The target is a SWIM-type domain-containing protein from Pyrodictiaceae, and the sequence shown may be only one domain of it.

Target sequence: MSVVEQLVKTAKRSTISAIRILNQDRILYMKLVSTNIVSAMVRGDSGSTYKVIVDIRRGCYYCTCPANIRGRLCKHVIAVIIALERRYGVVVRPKPPSSLASSE

Starting binder, the first baseline: DSEIAEEIAREIIREIRKHPRNSKEWPAYILRYIKRRLDKLDRKMALDVLLNLLEYFVDEGDGSDYYEGNDVIFDFLLSLMNSYLYFEREIQ

A model of the two together, with the target as the first chain:
């Protein structure tokens, strides 16, 4: 099962949105900036740009968008992860998003 | 173009809704119909239409109009989406 198929099963709406980002060419750049760290810039729906950082080995991720501040795996990170697999064959298994509500 | 994809998706959804969902032939007819419509479009437009259809079935699955056959159609649409994912490779 490809990363896209796995993500659709666990994060349907965000993955659909991420594929739309890709279809609209909204990843402005994507670079390997160290051995395992990818940096990308993604244009959001409103025209704002967000920085995405992915550790391709550990599956850790970060995005400057509001949804990621809440610990969610946002569409911008998902778009970068899909692009890494489809463009370069790099498979990233993102760690599950943390949930502050379930920290009890 | 995003407006065009939305209109095409609405036309497909209207056709889907014309057929009784309790018919055992409903999924097969719908899948053939969707495939024929998408095959007429270029890849980017087809993927955009497909994403609108996927959103429709996600939204319907959350609502009171849920129908078990929708999961069959959703899985078919997912398979098509995966086959349409094409990104222009970095030019060498």

Nothing here has been measured in a laboratory: the structures are computed, and so is the verdict on every mutation, which rests on how a structure prediction model rates the interface.

The first design combines Leu47→Asn, in the binder's third helix, with Leu85→Ala, in its C-terminal loop. In the baseline, Leu47 packs against the target's Ile19 and Asn23, while Leu85 rests on the target's Val4, Ile19 and Arg86. With the baseline as the point of comparison, the predicted binding outcome for the pair is a large loss. The model no longer settles on a placement for the binder, so there are no new contacts to read. A likely reason is that both mutations remove hydrophobic surface near Ile19, and Asn47 puts a polar group there instead. The baseline stays as it was.

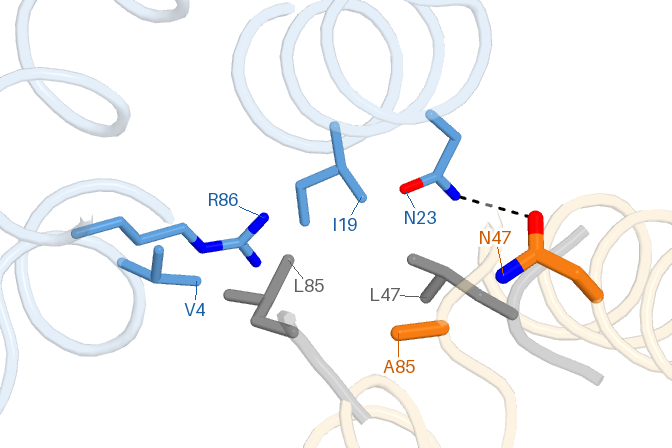
Binder mutations Leu47→Asn and Leu85→Ala, with the old side chains in gray, the new ones in orange and the target's Val4, Ile19, Asn23 and Arg86 in blue. In every panel, a dashed line is a polar contact in that particular model; the discussion ignores those that don't recur across predictions.

The next design carries Val58→Gln, late in the third helix, and Asn82→Glu, in the fourth. Val58 packs on the target's Lys12 and Arg13, and Asn82 hydrogen-bonds to the target's Arg86. The likely effect of the two mutations is that predicted binding gets weaker. Gln58 keeps Lys12 but not Arg13, and the binder's Asp62 loses its salt bridge with Arg13. Glu82 gives up Arg86 for a hydrogen bond to the target's Ser2 and packing on Val4. The binder's Arg89 gains contacts with Arg86 and Arg87, but these do not offset the rest. One plausible cost is repulsion, since Glu82 now sits close to the target's Glu5, which has the same charge. Neither mutation is kept.

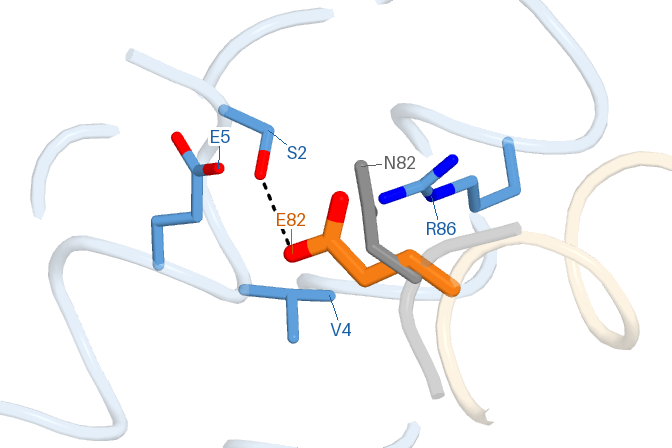
Binder mutation Asn82→Glu, shown with the target's Ser2, Val4, Glu5 and Arg86.

Two more third-helix positions change together in Asp48→Asn and Asn52→Tyr. Both old residues sit at the edge of the contact: Asp48 only brushes the target's Arg20 and Asn23, and Asn52 only brushes Arg20. By prediction, the pair makes the binder bind the target worse. The new residues graze the same target residues as the old ones, so the contacts do not explain the drop. Losing Asp48's negative charge near Arg20 may contribute. The baseline is unchanged.

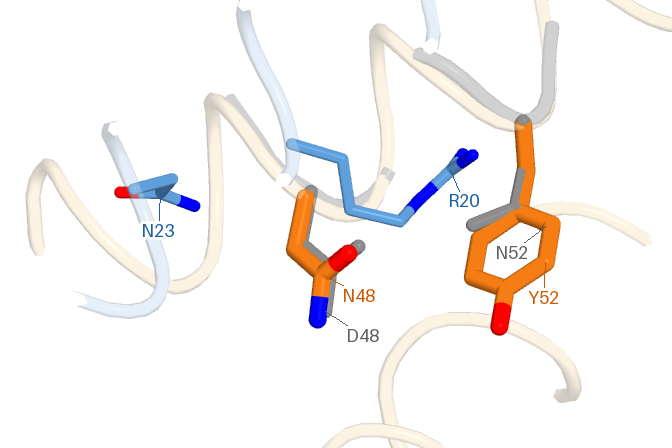
Binder mutations Asp48→Asn and Asn52→Tyr, shown with the target's Arg20 and Asn23.

The next design pairs Met81→Pro, in the fourth helix, with Glu90→Tyr, in the C-terminal loop. Met81 packs on the target's Ile19, and Glu90 packs on the target's Tyr88. Compared with the baseline, the predicted outcome is a large loss. The modelled complex has no dependable arrangement, so the fate of either contact is unknown. Proline is a poor fit inside a helix, which makes Met81→Pro a reasonable suspect, though the design does not separate it from Glu90→Tyr. Both mutations are dropped.

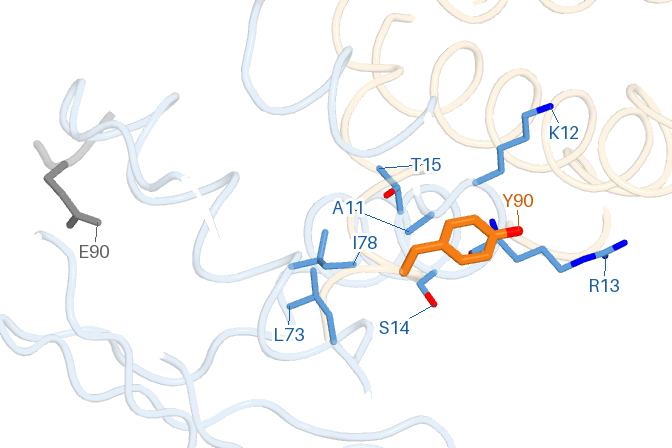
Binder mutation Glu90→Tyr, with the variant laid onto the earlier design's pose and the target's Ala11, Lys12, Arg13, Ser14, Thr15, Leu73 and Ile78 drawn.

Leu51→Val and Leu54→Ile come next, both in the third helix. Leu51 packs on the target's Ile16, Ile19 and Arg20, and Leu54 packs on Ile16. The likely effect of this pair is that predicted binding gets much weaker, and again the model finds no reliable placement. All the side chains involved are hydrophobic, so loss of greasy character cannot be the explanation. Shape may matter here: valine is smaller than leucine, and isoleucine branches differently. The baseline keeps both leucines.

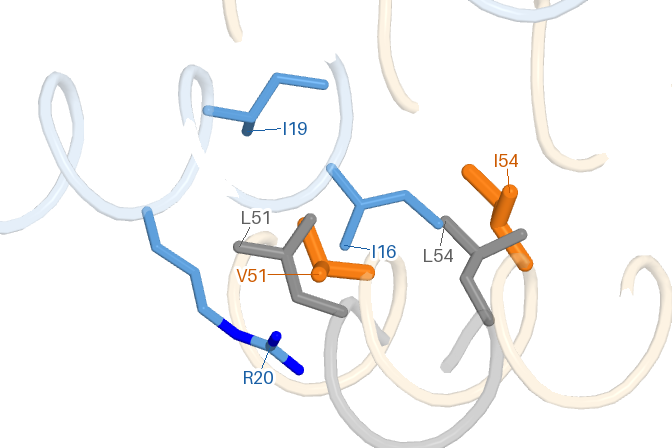
Binder mutations Leu51→Val and Leu54→Ile, shown with the target's Ile16, Ile19 and Arg20.

Leu51 changes again in the following design, this time to Ala, alongside Glu55→Val one turn further along the helix. Leu51 has the contacts just described, while Glu55 packs on the target's Ile16 and forms a salt bridge with its Arg20. By prediction, the two mutations together make the binder bind the target far worse, with no trustworthy pose to inspect. Alanine offers much less surface than leucine, and valine has no charge with which to pair with Arg20. Either loss could matter, and the design cannot apportion them. The baseline stands.

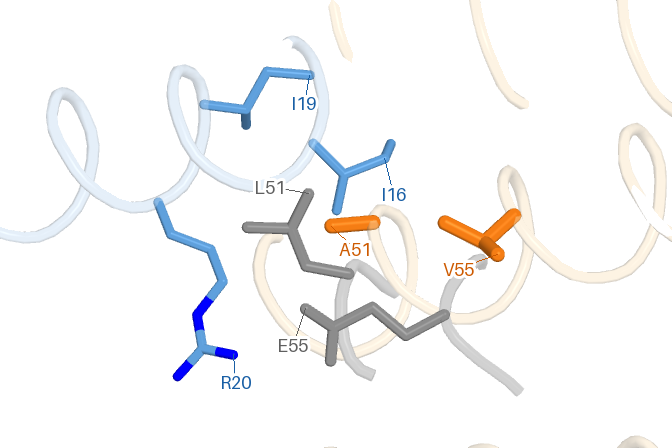
Binder mutations Leu51→Ala and Glu55→Val, shown with the target's Ile16, Ile19 and Arg20.

Asn82→Ser and Leu85→Val are tried together. Asn82 hydrogen-bonds to the target's Arg86, and Leu85 packs on Val4, Ile19 and Arg86. Set against the baseline, the predicted binding outcome is a gain. Ser82 hydrogen-bonds to Arg86 through both its side chain and its backbone, reaches Ser2 as well, and packs on Glu5. Val85 still packs on Arg86 and adds a backbone hydrogen bond to it. Nearby, the binder's Lys44, Leu78 and Met81 gain packing on Asn23, Glu5 and Val4 respectively. Perhaps the smaller side chains let the binder sit closer to Arg86, but the two mutations are not separated. Ser82 and Val85 are carried forward in the new baseline.

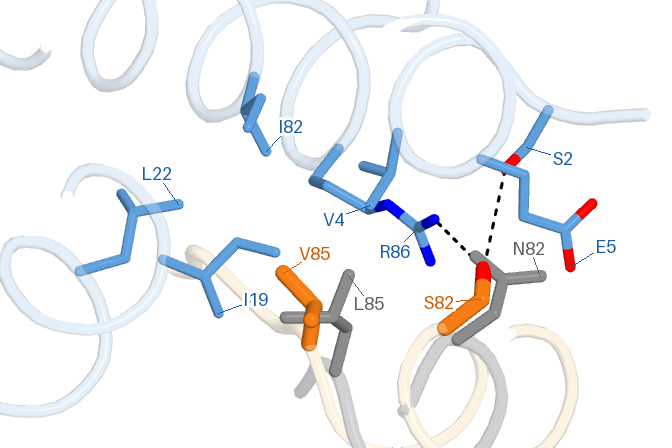
Binder mutations Asn82→Ser and Leu85→Val, shown with the target's Ser2, Val4, Glu5, Ile19, Leu22, Ile82 and Arg86.

Against this baseline, Leu47→Ile in the third helix is joined by Tyr86→Leu in the C-terminal loop. Leu47 packs on the target's Ile19 and Asn23, and Tyr86 has no lasting contact with the target. The likely effect of the pair is that predicted binding gets much weaker. Ile47 holds on to Asn23 but loses Ile19, and Leu86 merely grazes Ser2. Elsewhere, Met81 loses Val4 and Ser82 loses both of its hydrogen bonds to Arg86. Isoleucine is as hydrophobic as leucine, so its different shape is the likelier problem at position 47. The baseline keeps Leu47 and Tyr86.

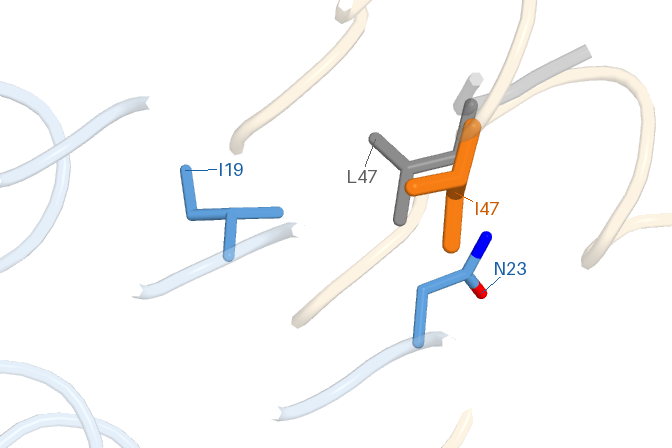
Binder mutation Leu47→Ile, shown with the target's Ile19 and Asn23.

Position 47 is then changed to Arg, together with Phe87→Trp in the C-terminal loop. Leu47 covers Ile19 and Asn23, and Phe87 packs on the target's Ile27, Met30, Ala83 and Arg87. By prediction, this pair makes the binder bind the target far worse, and the model cannot place it with any confidence. Arg47 would bring a charge to a spot where leucine meets Ile19, a likely penalty. Tryptophan is also bulkier than phenylalanine, but its share of the loss is unknown. Neither mutation is kept.

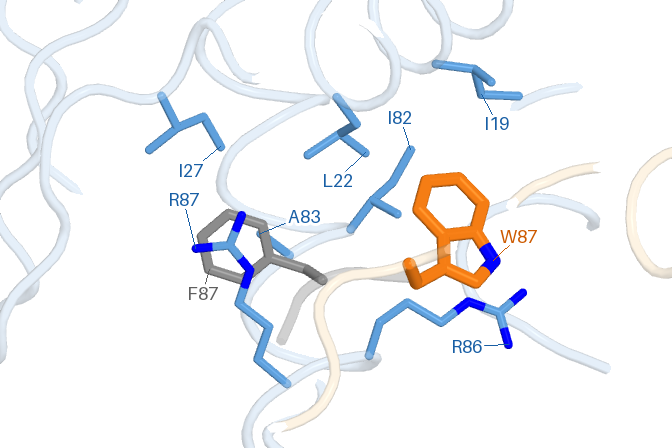
Binder mutation Phe87→Trp, shown with the target's Ile19, Leu22, Ile27, Ile82, Ala83, Arg86 and Arg87.

Gly61→Glu, in the loop after the third helix, is combined with Ser79→Arg in the fourth helix. Gly61 makes no stable contact with the target, and Ser79 only skims Glu5. The predicted binding outcome, judged against the baseline, is a loss. Glu61 makes no stable contact either, and Arg79 does not form one with Glu5 despite its opposite charge. The visible losses lie elsewhere: Ser82 no longer bonds to Ser2, and Phe87 no longer packs on Ile27 or Met30. The contacts at the mutated positions do not explain why. The baseline is retained.

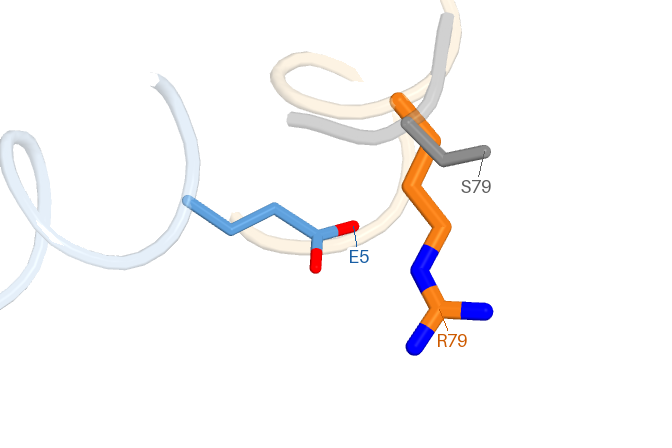
Binder mutation Ser79→Arg, shown with the target's Glu5.

Ser79→Arg returns, now with Leu54→Met in the third helix. Leu54 packs on the target's Ile16, and Ser79 again only skims Glu5. The likely effect of the two mutations is that predicted binding gets weaker. Met54 still packs on Ile16, and Arg79 does no more with Glu5 than serine did. However, Ser82 loses both hydrogen bonds to Arg86, and Phe87 loses Ile27. The local contacts look almost intact, so they do not account for the result. The baseline keeps Leu54 and Ser79.

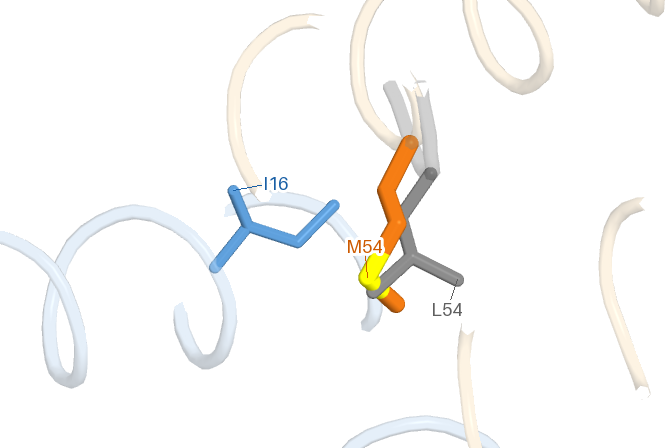
Binder mutation Leu54→Met, shown with the target's Ile16.

The next pair is Glu3→Arg, in the first helix, and Arg43→Gln, in the third. Glu3 makes no stable contact with the target, and Arg43 just touches Asn23. By prediction, the two mutations make the binder bind the target far worse, with no dependable pose. Such slight contacts give no clear reason for so large a drop. Both mutations alter charge, but whether that is the cause remains open. The baseline does not change.

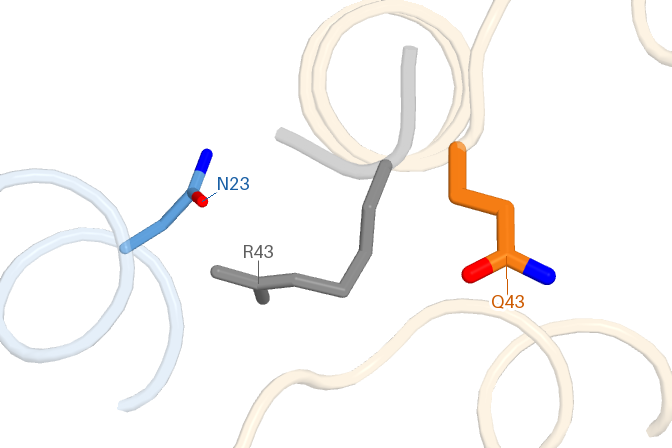
Binder mutation Arg43→Gln, shown with the target's Asn23.

Arg89→Gly and Ile91→Leu both fall in the C-terminal loop. Arg89's side chain hydrogen-bonds to the backbone of the target's Ile27, and its own backbone bonds to Arg87. Ile91 packs on Met30, Lys31, Leu32, Val38 and Tyr88, with a backbone hydrogen bond to Tyr88. Relative to the baseline, the predicted outcome is a large loss. Gly89 only grazes Arg87, and Leu91 has no stable contact. Leu78 and Ser82 also lose their packing on Glu5, and Ser82 its bond to Ser2. Glycine has no side chain to replace arginine's bond to Ile27, which probably contributes. Arg89 and Ile91 remain in the baseline.

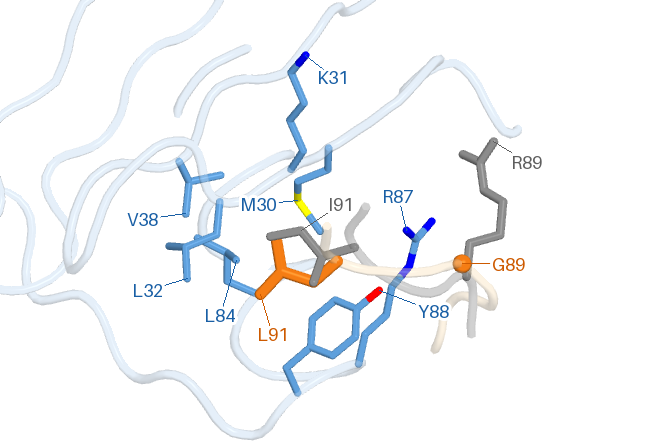
Binder mutations Arg89→Gly and Ile91→Leu, shown with the target's Met30, Lys31, Leu32, Val38, Leu84, Arg87 and Tyr88.

Phe74→Tyr and Leu78→Ala sit one turn apart in the fourth helix. Phe74 packs on the target's Val8, and Leu78 packs on Glu5, Val8 and Lys9. The likely effect of the pair is that predicted binding gets stronger. Tyr74 hydrogen-bonds to the backbone of Val8 and packs on Lys12, while Ala78 keeps only its packing on Val8. Met81's contact with Val4 and Ser82's bond to Ser2 disappear, so the gain comes despite some losses. Tyrosine keeps an aromatic ring and adds a hydroxyl group, which plausibly helps, though Leu78→Ala may also play a part. Tyr74 and Ala78 join Ser82 and Val85 in the baseline.

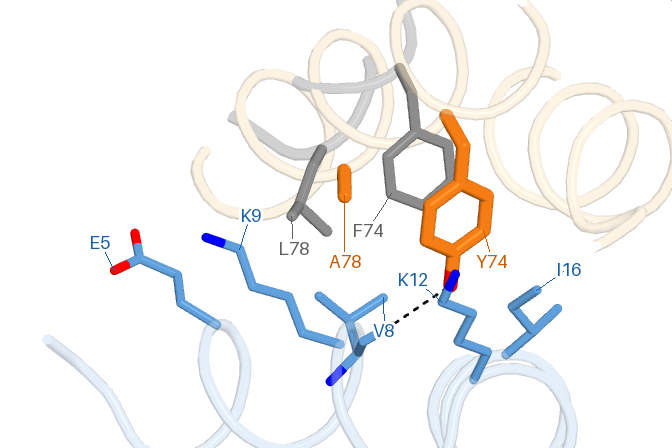
Binder mutations Phe74→Tyr and Leu78→Ala, shown with the target's Glu5, Val8, Lys9, Lys12 and Ile16.

Glu60→Pro, in the loop after the third helix, is paired with Arg89→Tyr in the C-terminal loop. Glu60 makes no stable contact with the target, whereas Arg89 bonds to the backbone of Ile27 and, through its own backbone, to Arg87. By prediction, the pair makes the binder bind the target worse. Pro60 also stays clear of the target. Tyr89 packs on Arg86 but loses both of arginine's hydrogen bonds, a likely part of the cost. Ser82 also loses its backbone bond to Arg86, and Phe87 its packing on Leu22 and Ile27. The baseline keeps Glu60 and Arg89.

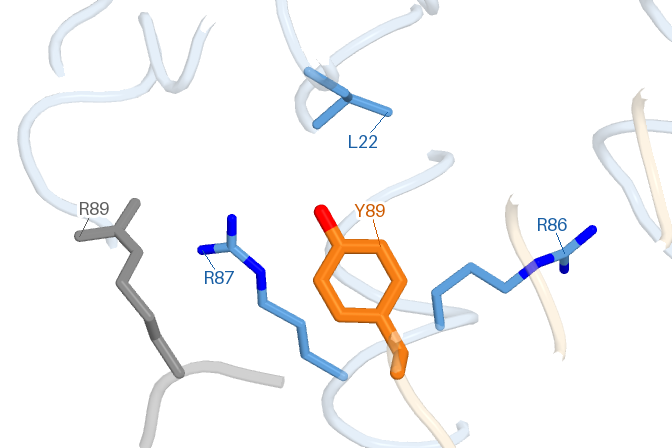
Binder mutation Arg89→Tyr, with the old binder laid onto the new pose and the target's Leu22, Arg86 and Arg87 drawn.

Lys44→Glu and Leu51→Arg both alter the third helix. Lys44 forms a salt bridge with the target's Asp25, packs on Asn23 and bonds to it through its backbone. Leu51 packs on Ile16, Ile19 and Arg20. With the baseline as reference, the predicted binding outcome is a large loss, and no reliable pose emerges. Charge offers a likely reason at both positions: Glu44 would face Asp25 with a like charge, and Arg51 would do the same to Arg20. Neither mutation is adopted.

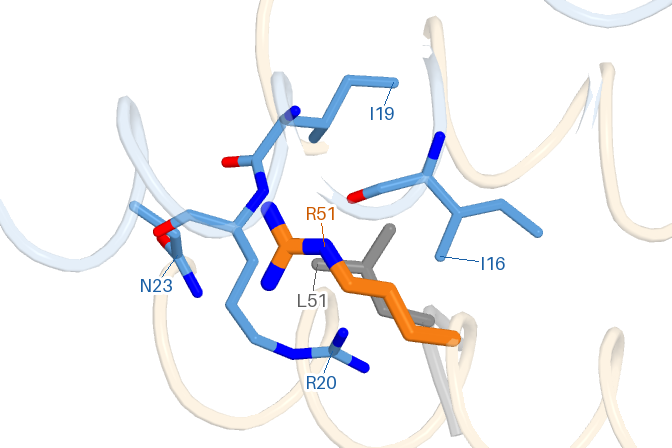
Binder mutation Leu51→Arg, with the variant laid onto the earlier design's pose and the target's Ile16, Ile19, Arg20 and Asn23 drawn.

The overall best is therefore the baseline with Tyr74, Ala78, Ser82 and Val85, predicted to bind far better than the starting binder.

Best design: DSEIAEEIAREIIREIRKHPRNSKEWPAYILRYIKRRLDKLDRKMALDVLLNLLEYFVDEGDGSDYYEGNDVIYDFLASLMSSYVYFEREIQ

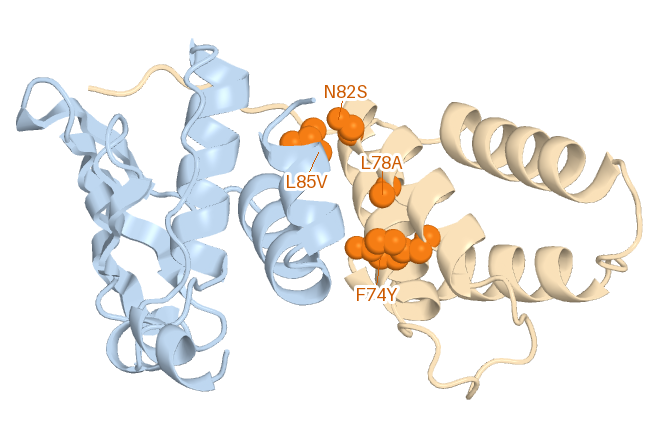
The whole complex of the best design, with the target in pale blue, the binder in pale orange and the side chains that differ from the start as orange spheres.

What does this target want from a binder? The predictions favor a third helix with leucine at 47, 51 and 54, set against the target's Ile16 and Ile19. Every replacement tried at these positions comes out worse, including other hydrophobic residues, though always alongside a second mutation. Around the leucines, the predictions favor charges that complement the target: Lys44 toward Asp25 and Glu55 toward Arg20.

On the fourth helix, they favor tyrosine at 74 with alanine at 78, and a small polar serine at 82 near Arg86, together with valine at 85 in the loop that follows. These come as two pairs, so the credit within each stays shared. In the C-terminal loop, Phe87, Arg89 and Ile91 are best left alone, with the evidence most consistent for Arg89, where both glycine and tyrosine accompany losses.

The things to avoid are polar or charged residues in place of the central leucines, and charges that match their target neighbors, such as glutamate at 82 near Glu5. Proline within the fourth helix is also a poor bet. Arginine at 79 accompanies a loss both times it appears. Finally, a position with little contact is not automatically free to change: several designs altered such positions and fared worse for reasons the contacts do not show.